# Reshaping a minibinder against a DUF4232 domain

A phenylalanine sits on one of the strands of the DUF4232 domain-containing protein from *Brachybacterium muris*. With a nearby tyrosine and several aliphatic side chains, it forms a hydrophobic patch bordered by polar and acidic residues. This patch was the target site for a helical minibinder of 64 residues.

Target sequence: MPGRGPAGGRGRPGGRGRPGGRGAQGGAGRHPPLSIGGWDGVTGNSYAVLRAHSVATEPCALRGRPELVITQGGDPIDLRHEPLAGEEHLQDPALGAVLEPGATAHAALFWPGYRTAADQETPQSAEVILAEGAEPVPVLLETTPGHGIDPAPFDLKDGVESGAEIQVGVWVSEG

Starting binder sequence: MSFTEEAFEAALDAMEALKAANGGKLSDDDVSDAFREAYSLFMRNGFDMEELRKFKRRLEKIAQ

In silico complex, binder last:
Amino acid sequence: MPGRGPAGGRGRPGGRGRPGGRGAQGGAGRHPPLSIGGWDGVTGNSYAVLRAHSVATEPCALRGRPELVITQGGDPIDLRHEPLAGEEHLQDPALGAVLEPGATAHAALFWPGYRTAADQETPQSAEVILAEGAEPVPVLLETTPGHGIDPAPFDLKDGVESGAEIQVGVWVSEG
Amino acid sequence: MSFTEEAFEAALDAMEALKAANGGKLSDDDVSDAFREAYSLFMRNGFDMEELRKFKRRLEKIAQ
Repeated sequence: MPGRGPAGGRGRPGGRGRPGGRGAQGGAGRHPPLSIGGWDGVTGNSYAVLRAHSVATEPCALRGRPELVITQGGDPIDLRHEPLAGEEHLQDPALGAVLEPGATAHAALFWPGYRTAADQETPQSAEVILAEGAEPVPVLLETTPGHGIDPAPFDLKDGVESGAEIQVGVWVSEG
Repeated sequence: MSFTEEAFEAALDAMEALKAANGGKLSDDDVSDAFREAYSLFMRNGFDMEELRKFKRRLEKIAQ
């Protein structure tokens, strides 16, 4: 005889003491929305683009090279970060981009491995550390037309010491 | 021609010259290294991914 329980979200928590002032209008985000997309391959390697898009009203700085945390099946991949080849000389920690309101900035990602050889059944997730000591923030893994899997997993060589590597570029403003 | 387009064409010319110097062959490492250098330049200049893919296709054609 069951079935009809008053389950569900009928209970409204009464007032949480929210003043009506400025409201919860935007601005509460501690970081811009982040995504990784544009996945493709070149002769035994993969590349993609990490993007940050501002939804804020003030500029923010994105400095240096982002640090990725990739998790597969609930376990972080042991991942070594290297400067993107051709950018090894760009070591000044003040390098990077100023992300203006409504604008986009990006950082290049490059790693050994092919998507088609990757474990396509175990889900991956990504986070980025935007500054030394900051909490990781989530990154949307975009689908890329023509790749056929979703979400697109990182095809990083598994955790054998020599194979788990990603090369990362410095943040650049797109405007 | 923009800075990136000039660098793009120079890289392809250099790869043609390397191919000629190596008896008409480029190794996989030659190709991936050239792409990675160009990728860094593209991304620092804000070009979209379609231009990068066009460069990649031309590079791979030289290497076949």

All structures and outcomes described here came from computation, and none was measured in an experiment.

In the starting model, the binder's second helix lay across the target's strands, presenting Val31, Phe35, Arg36, Tyr39, Ser40, Met43 and Arg44. Met49 and Lys56 reached in from the third helix. Each variant was compared with the parent, meaning the best design at that point.

## 1. Arg36→Lys

Binder Arg36, on the second helix, rested against target Leu84, Ala85 and Phe110. With lysine in its place, predicted binding was about the same, and the parent was kept.

Lysine still touched Ala85 and Phe110, though no longer Leu84, and binder Met43 picked up target Ala107. One long, flexible, positive side chain could apparently stand in for another.

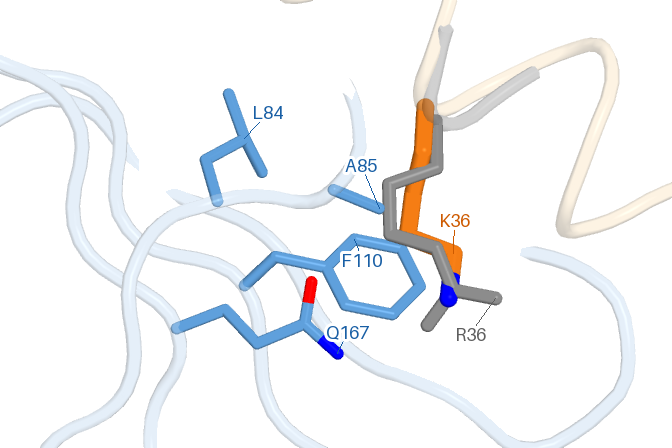
Arg36→Lys, with the old side chain in gray, the new one in orange, and target Leu84, Ala85, Phe110 and Gln167 in blue. Dashes in these pictures mark polar contacts in a single prediction; the text goes by what most predictions agree on, which may be fewer bonds.

## 2. Val31→Ser

Earlier in the same helix, Val31 leaned on Thr43 in a target loop. The serine variant was a poorer predicted binder.

Ser31 made no lasting contact with the target, and the hydrogen bond from binder Ser40 to target Glu87 also disappeared. Serine was probably too small and polar to replace the packing supplied by valine's methyl groups.

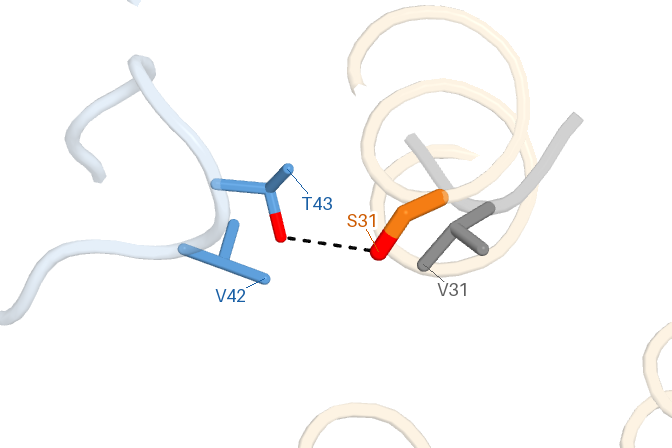
Val31→Ser, shown with target Val42 and Thr43.

## 3. Phe35→Lys

The ring of binder Phe35 sat among target Val42, Tyr47 and Phe110. With lysine there, the design was expected to be a far weaker binder.

The variant could not be placed reliably on the target, so its contacts are unknown. A likely explanation is that lysine removed the ring's broad packing surface and brought a charge into a hydrophobic site.

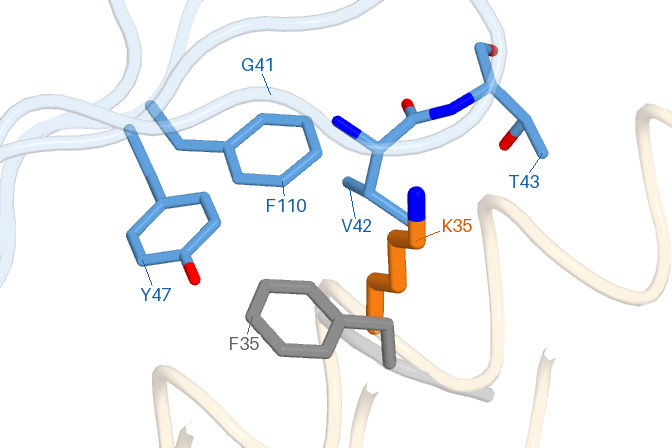
Phe35→Lys laid onto the parent's pose, with target Val42, Tyr47 and Phe110 among the residues drawn.

## 4. Met43→Glu

Near the end of the second helix, Met43 lay against target Val49, His106 and Ala108, and its backbone formed a hydrogen bond with His106. Glutamate made the design a poorer predicted binder.

Glu43 touched target Ala108 and Val172 and hydrogen bonded to the Ala108 backbone, but it gave up Val49 and His106. It also came close to target Glu87, which lost contacts with binder Ser40 and Arg44. Lost packing and repulsion between the negative charges probably outweighed the new bond.

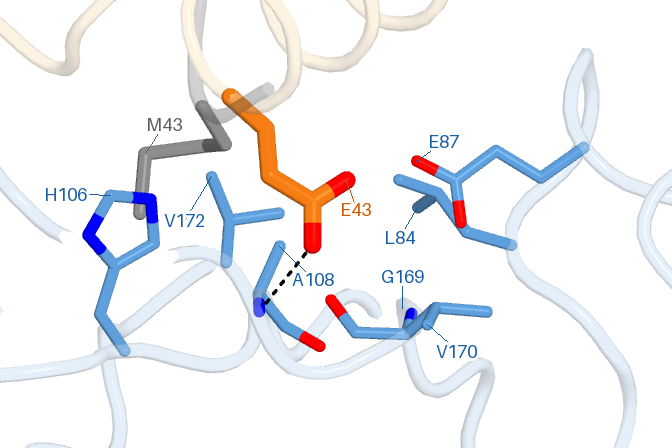
Met43→Glu, with target residues including Glu87, His106, Ala108 and Val172.

## 5. Gly46→Asn

Gly46, in the loop after the binder's second helix, only grazed target His106. The asparagine variant was a far better predicted binder and became the parent.

Asn46 settled against target His106 and Glu174, while binder Met49 lost touch with target Val49. Glycine has no side chain to offer, so adding a small polar one plausibly extended the interface onto a polar edge of the site.

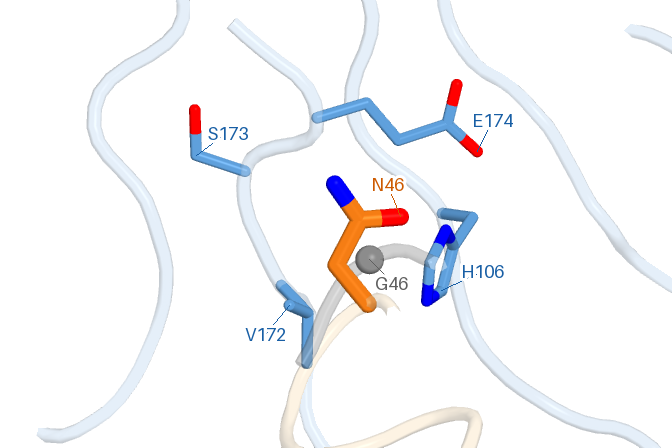
Gly46→Asn, shown with target His106, Val172, Ser173 and Glu174.

## 6. Met43→Leu

In the parent now carrying Asn46, leucine replaced the methionine that contacted target Val49, His106 and Ala108. The result was expected to be a much weaker binder.

Leu43 kept those partners and the backbone hydrogen bond, so its own contacts do not explain the drop. Elsewhere, binder Ser40 lost target Leu84 and binder Asn46 lost target His106. A branched side chain may have fitted less easily than flexible methionine and shifted the helix.

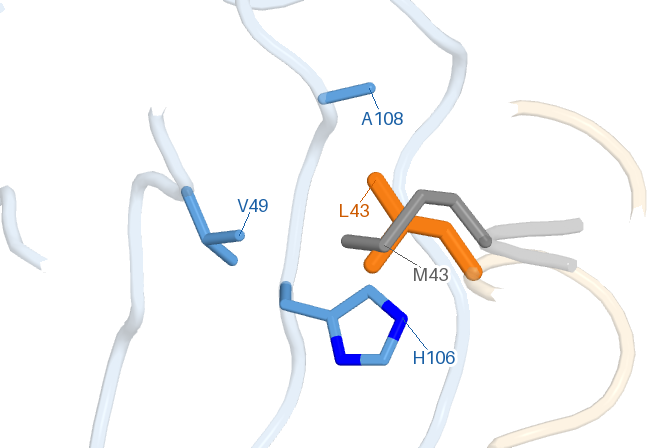
Met43→Leu beside target Val49, His106 and Ala108.

## 7. Arg36→Phe

This substitution put an aromatic ring where binder Arg36 had met target Leu84, Ala85 and Phe110. It gave a poorer predicted binder.

Phe36 kept Phe110 but traded the loop residues Leu84 and Ala85 for target Val42, Asn45 and Tyr47. The backbone of binder Asp28 gained a hydrogen bond to target Thr43, and binder Asn46 left His106. The position may suit a flexible, charged side chain better than a rigid ring.

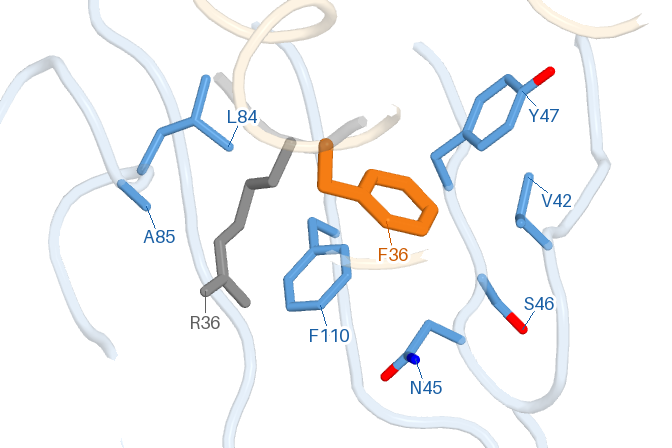
Arg36→Phe, with target residues including Val42, Asn45, Tyr47, Leu84, Ala85 and Phe110.

## 8. Phe35→Leu

Leucine took the place of binder Phe35, the neighbor of target Val42, Tyr47 and Phe110. This variant was a far poorer predicted binder.

Leu35 reached Val42 and Tyr47 but not Phe110. Binder Leu52 gained a contact with Tyr47, while binder Arg36 lost target Leu84. Hydrophobic character alone seemed insufficient, probably because spanning this patch takes the length and flat shape of a phenyl ring.

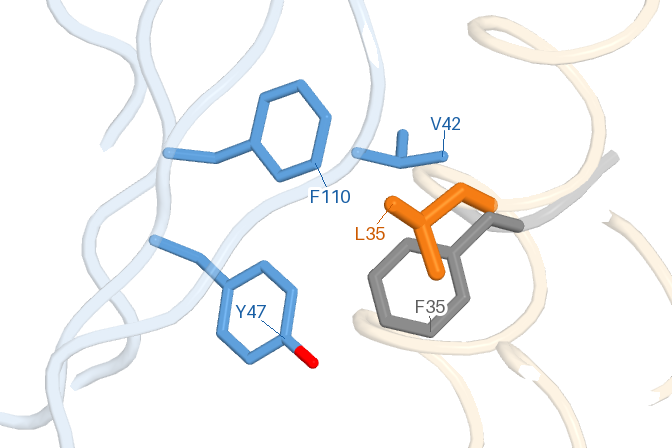
Phe35→Leu, shown with target Val42, Tyr47 and Phe110.

## 9. Met43→Val

Binder Met43, which spanned target Val49, His106 and Ala108, was changed to valine. The design was expected to be a far weaker binder than its parent.

Val43 retained the backbone hydrogen bond to His106 but packed only against Ala108. Binder Met49 regained Val49, yet binder Arg36 and Asn46 lost target Leu84 and His106, respectively. Together with the glutamate and leucine results, this suggested a need for a long, unbranched, nonpolar side chain.

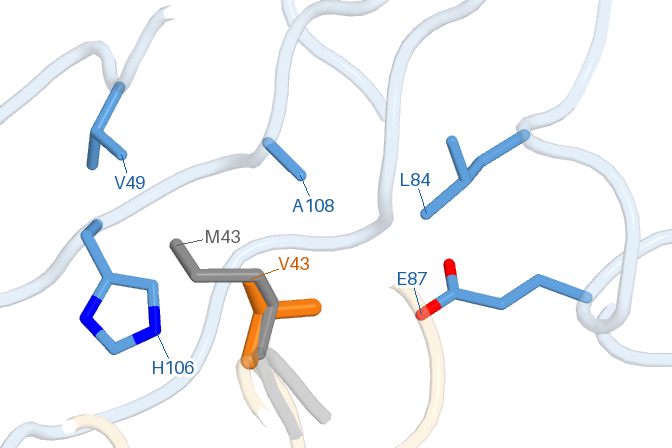
Met43→Val, with target Val49, Leu84, Glu87, His106 and Ala108.

## 10. Phe35→Tyr

Tyrosine added a hydroxyl to the binder ring that lay against target Val42, Tyr47 and Phe110. A much poorer predicted binder resulted.

Like leucine, Tyr35 kept Val42 and Tyr47 and lost Phe110. Farther along the binder, Arg36 left target Leu84, Arg44 gained a salt bridge with target Glu87, and Phe47 replaced Asn46 against target His106 and Glu174. The hydroxyl may have been hard to accommodate in the patch, nudging the whole binder out of position.

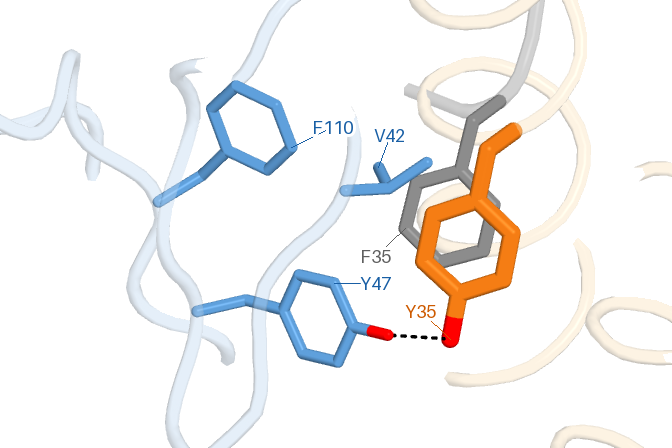
Phe35→Tyr beside target Val42, Tyr47 and Phe110.

## 11. Arg36→Tyr

Binder Arg36, in contact with target Leu84, Ala85 and Phe110, was exchanged for tyrosine. The variant was expected to be a weaker binder.

Tyr36 kept those partners and added hydrogen bonds to target Gln167 and the Ala85 backbone. Binder Arg44 and Met49 also gained contacts, but Asn46 lost both target His106 and Glu174. The local contacts do not explain the result. As with phenylalanine, losing charge or flexibility may have cost more than the ring supplied.

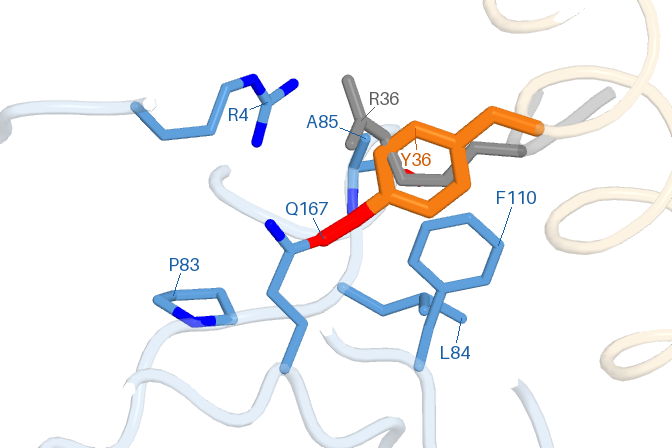
Arg36→Tyr, with target residues including Leu84, Ala85, Phe110 and Gln167.

## 12. Glu37→Thr

Glu37, on the binder's second helix, only brushed target Ala85 and Gly86. Threonine there produced a poorer predicted binder.

Thr37 had no stable contact with the target. Binder Arg36 and Ser40 both lost target Leu84, and Asn46 lost target His106. The effect was probably indirect: threonine branches close to the backbone and suits a helix less well than glutamate does.

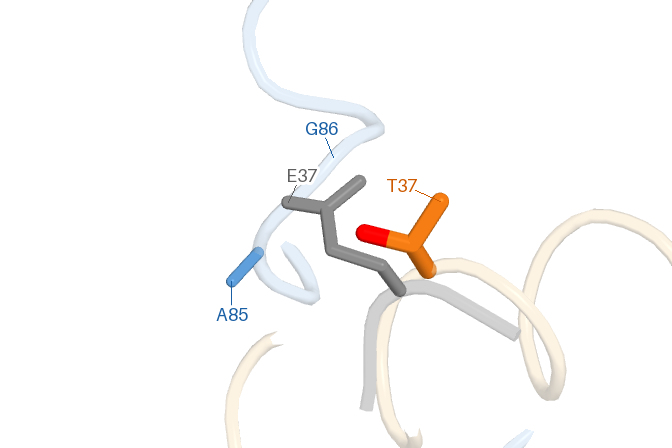
Glu37→Thr, shown with target Ala85 and Gly86.

## 13. Arg36→Lys

Lysine again replaced the arginine lying against target Leu84, Ala85 and Phe110, this time in a binder carrying Asn46. It was neither a better nor a poorer predicted binder, so arginine stayed.

Lys36 preserved those contacts, and binder Met43 added target Ala107. Binder Asn46 exchanged its contact with target His106 for a hydrogen bond to the Glu174 backbone. Both lysine results fitted a preference for a flexible, positive side chain.

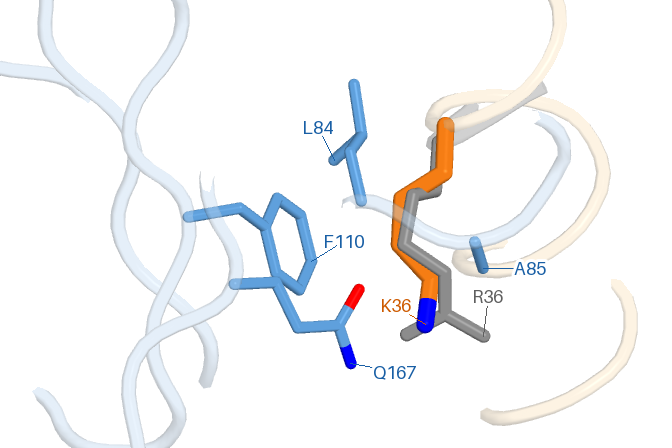
Arg36→Lys, with target Leu84, Ala85, Phe110 and Gln167.

## 14. Ser32→Thr

Binder Ser32, about one helical turn before Phe35, made only glancing contact with target Thr43, Asn45 and Phe110. The threonine variant was expected to be a stronger binder, and it was carried forward as the parent.

Thr32 hydrogen bonded to target Thr43 and packed against Phe110. Binder Arg36 gained a hydrogen bond to target Gln167, Met43 reached target Ala107, and Ser40 shifted its packing from target Leu84 to Glu87. Threonine keeps serine's hydroxyl and adds a methyl group, which likely suited a spot between a polar loop and an aromatic ring.

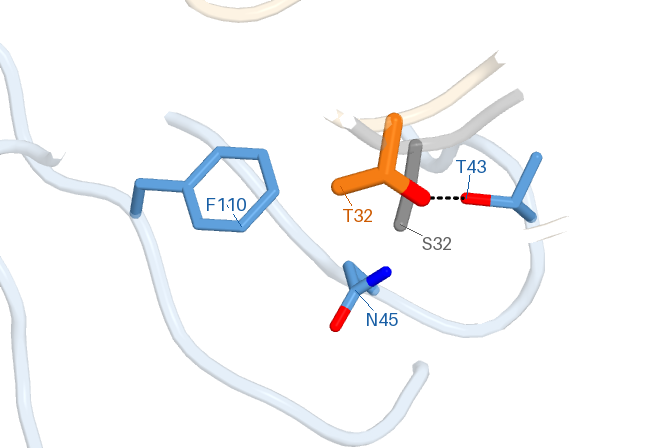
Ser32→Thr beside target Thr43, Asn45 and Phe110.

## 15. Phe35→Tyr

With Thr32 and Asn46 both in the binder, tyrosine again replaced the phenylalanine nestled among target Val42, Tyr47 and Phe110. The design was a far poorer predicted binder.

Tyr35 formed a hydrogen bond with Tyr47 but again lost Phe110. Binder Thr32 gained a bond to target Asn45, while binder Tyr39 lost both target Leu84 and its bond to the Leu109 backbone. The new hydrogen bonds apparently could not make up for disturbing the center of the interface.

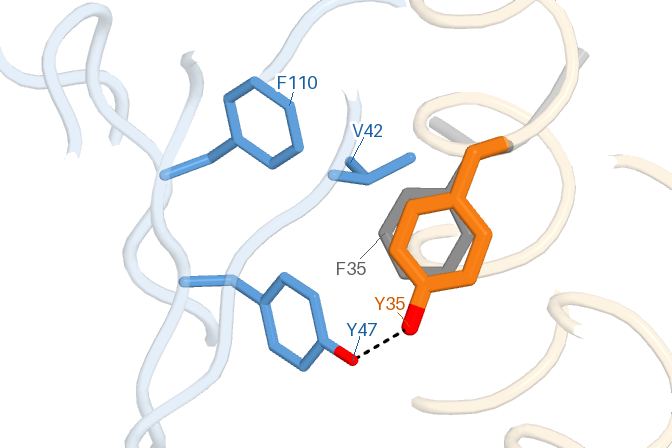
Phe35→Tyr, shown with target Val42, Tyr47 and Phe110.

## 16. Ser40→Glu

Ser40, on the binder's second helix, touched Glu87 in a target loop and hydrogen bonded to it. With glutamate at this position, the variant was expected to be a much weaker binder.

Glu40 lay against target Leu84, Gly86 and Glu87, but the hydrogen bond was gone and its negative charge sat close to that of Glu87. Binder Arg36 lost Leu84 and Met43 lost target Ala107, although binder Phe47 and Met49 gained contacts. Charge repulsion was the likeliest cause.

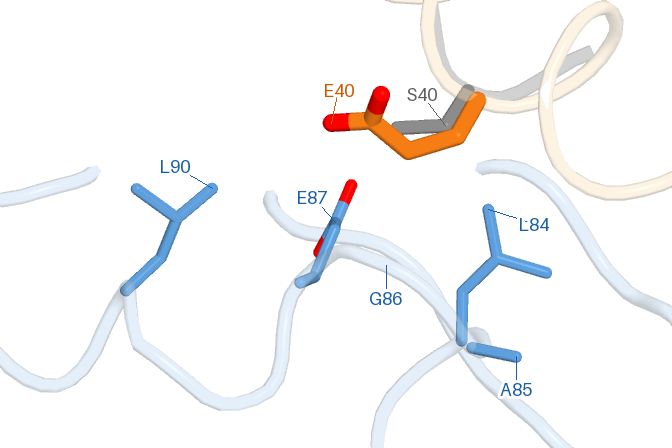
Ser40→Glu, with target Leu84, Ala85, Gly86, Glu87 and Leu90.

## 17. Ser40→Arg

The same binder serine, the hydrogen bond partner of target Glu87, was changed to arginine. Predicted binding was essentially unchanged, and the parent kept its serine.

Arg40 touched target Leu84, Gly86 and Glu87 without forming a salt bridge. Binder Arg36 lost its bond to target Gln167, and Tyr39 lost target Leu84, so gains and losses may have balanced. That such a large side chain was tolerated suggested that glutamate's problem had been its charge.

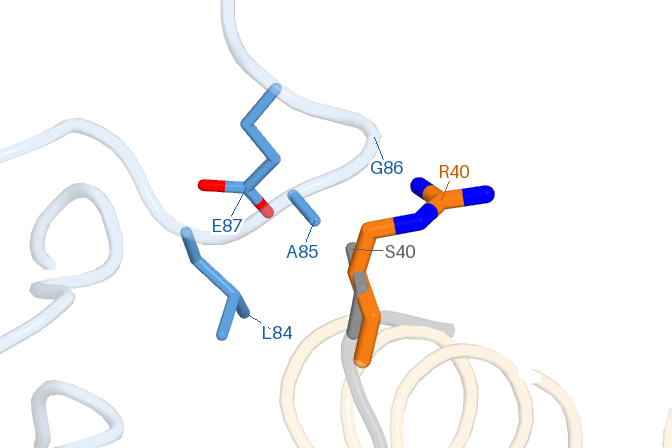
Ser40→Arg beside target Leu84, Ala85, Gly86 and Glu87.

## The resulting design

The best design carried Ser32→Thr + Gly46→Asn. It was a far better predicted binder than the starting design, and its interface was modelled with confidence.

Final binder sequence: MSFTEEAFEAALDAMEALKAANGGKLSDDDVTDAFREAYSLFMRNNFDMEELRKFKRRLEKIAQ

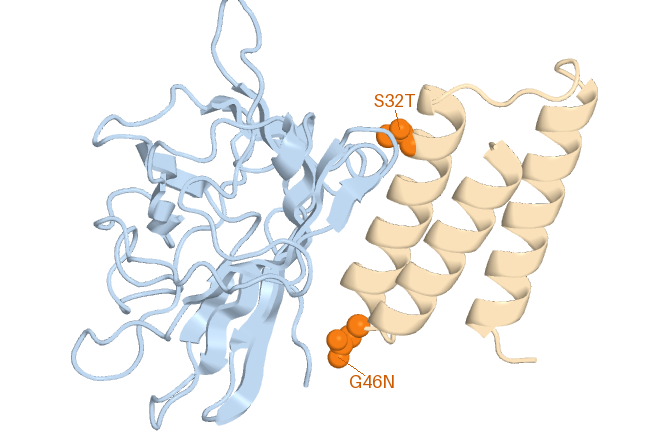
The final complex, with the target in pale blue, the binder in pale orange, and the side chains from Ser32→Thr + Gly46→Asn as orange spheres.

## What this target wants from a binder

The predictions favored a helix with a closely fitted hydrophobic face. Binder position 35 did best with phenylalanine, which spanned target Val42, Tyr47 and Phe110. Position 43 did best with methionine, which reached target Val49 and the strand from His106 to Ala108. Between them, binder Tyr39 packed into the patch and hydrogen bonded to the backbones of target Ala48 and Leu109. Binder Arg44 and Lys56 formed salt bridges with target Glu87 and Asp40, respectively. Tyr39, Arg44 and Lys56 were never substituted, so their importance is inferred from contacts alone.

The predicted gains came at the rim, where binder residues that had scarcely met the target gave way to somewhat larger polar ones: threonine at 32 and asparagine at 46. The models also favored valine at 31, arginine or lysine at 36, glutamate at 37, and serine or arginine at 40.

They disfavored negative charge near target Glu87, aromatic rings at binder position 36, serine at 31 and threonine at 37. Even conservative changes in the binder's hydrophobic face, such as leucine or tyrosine for Phe35 and leucine or valine for Met43, were expected to weaken binding greatly.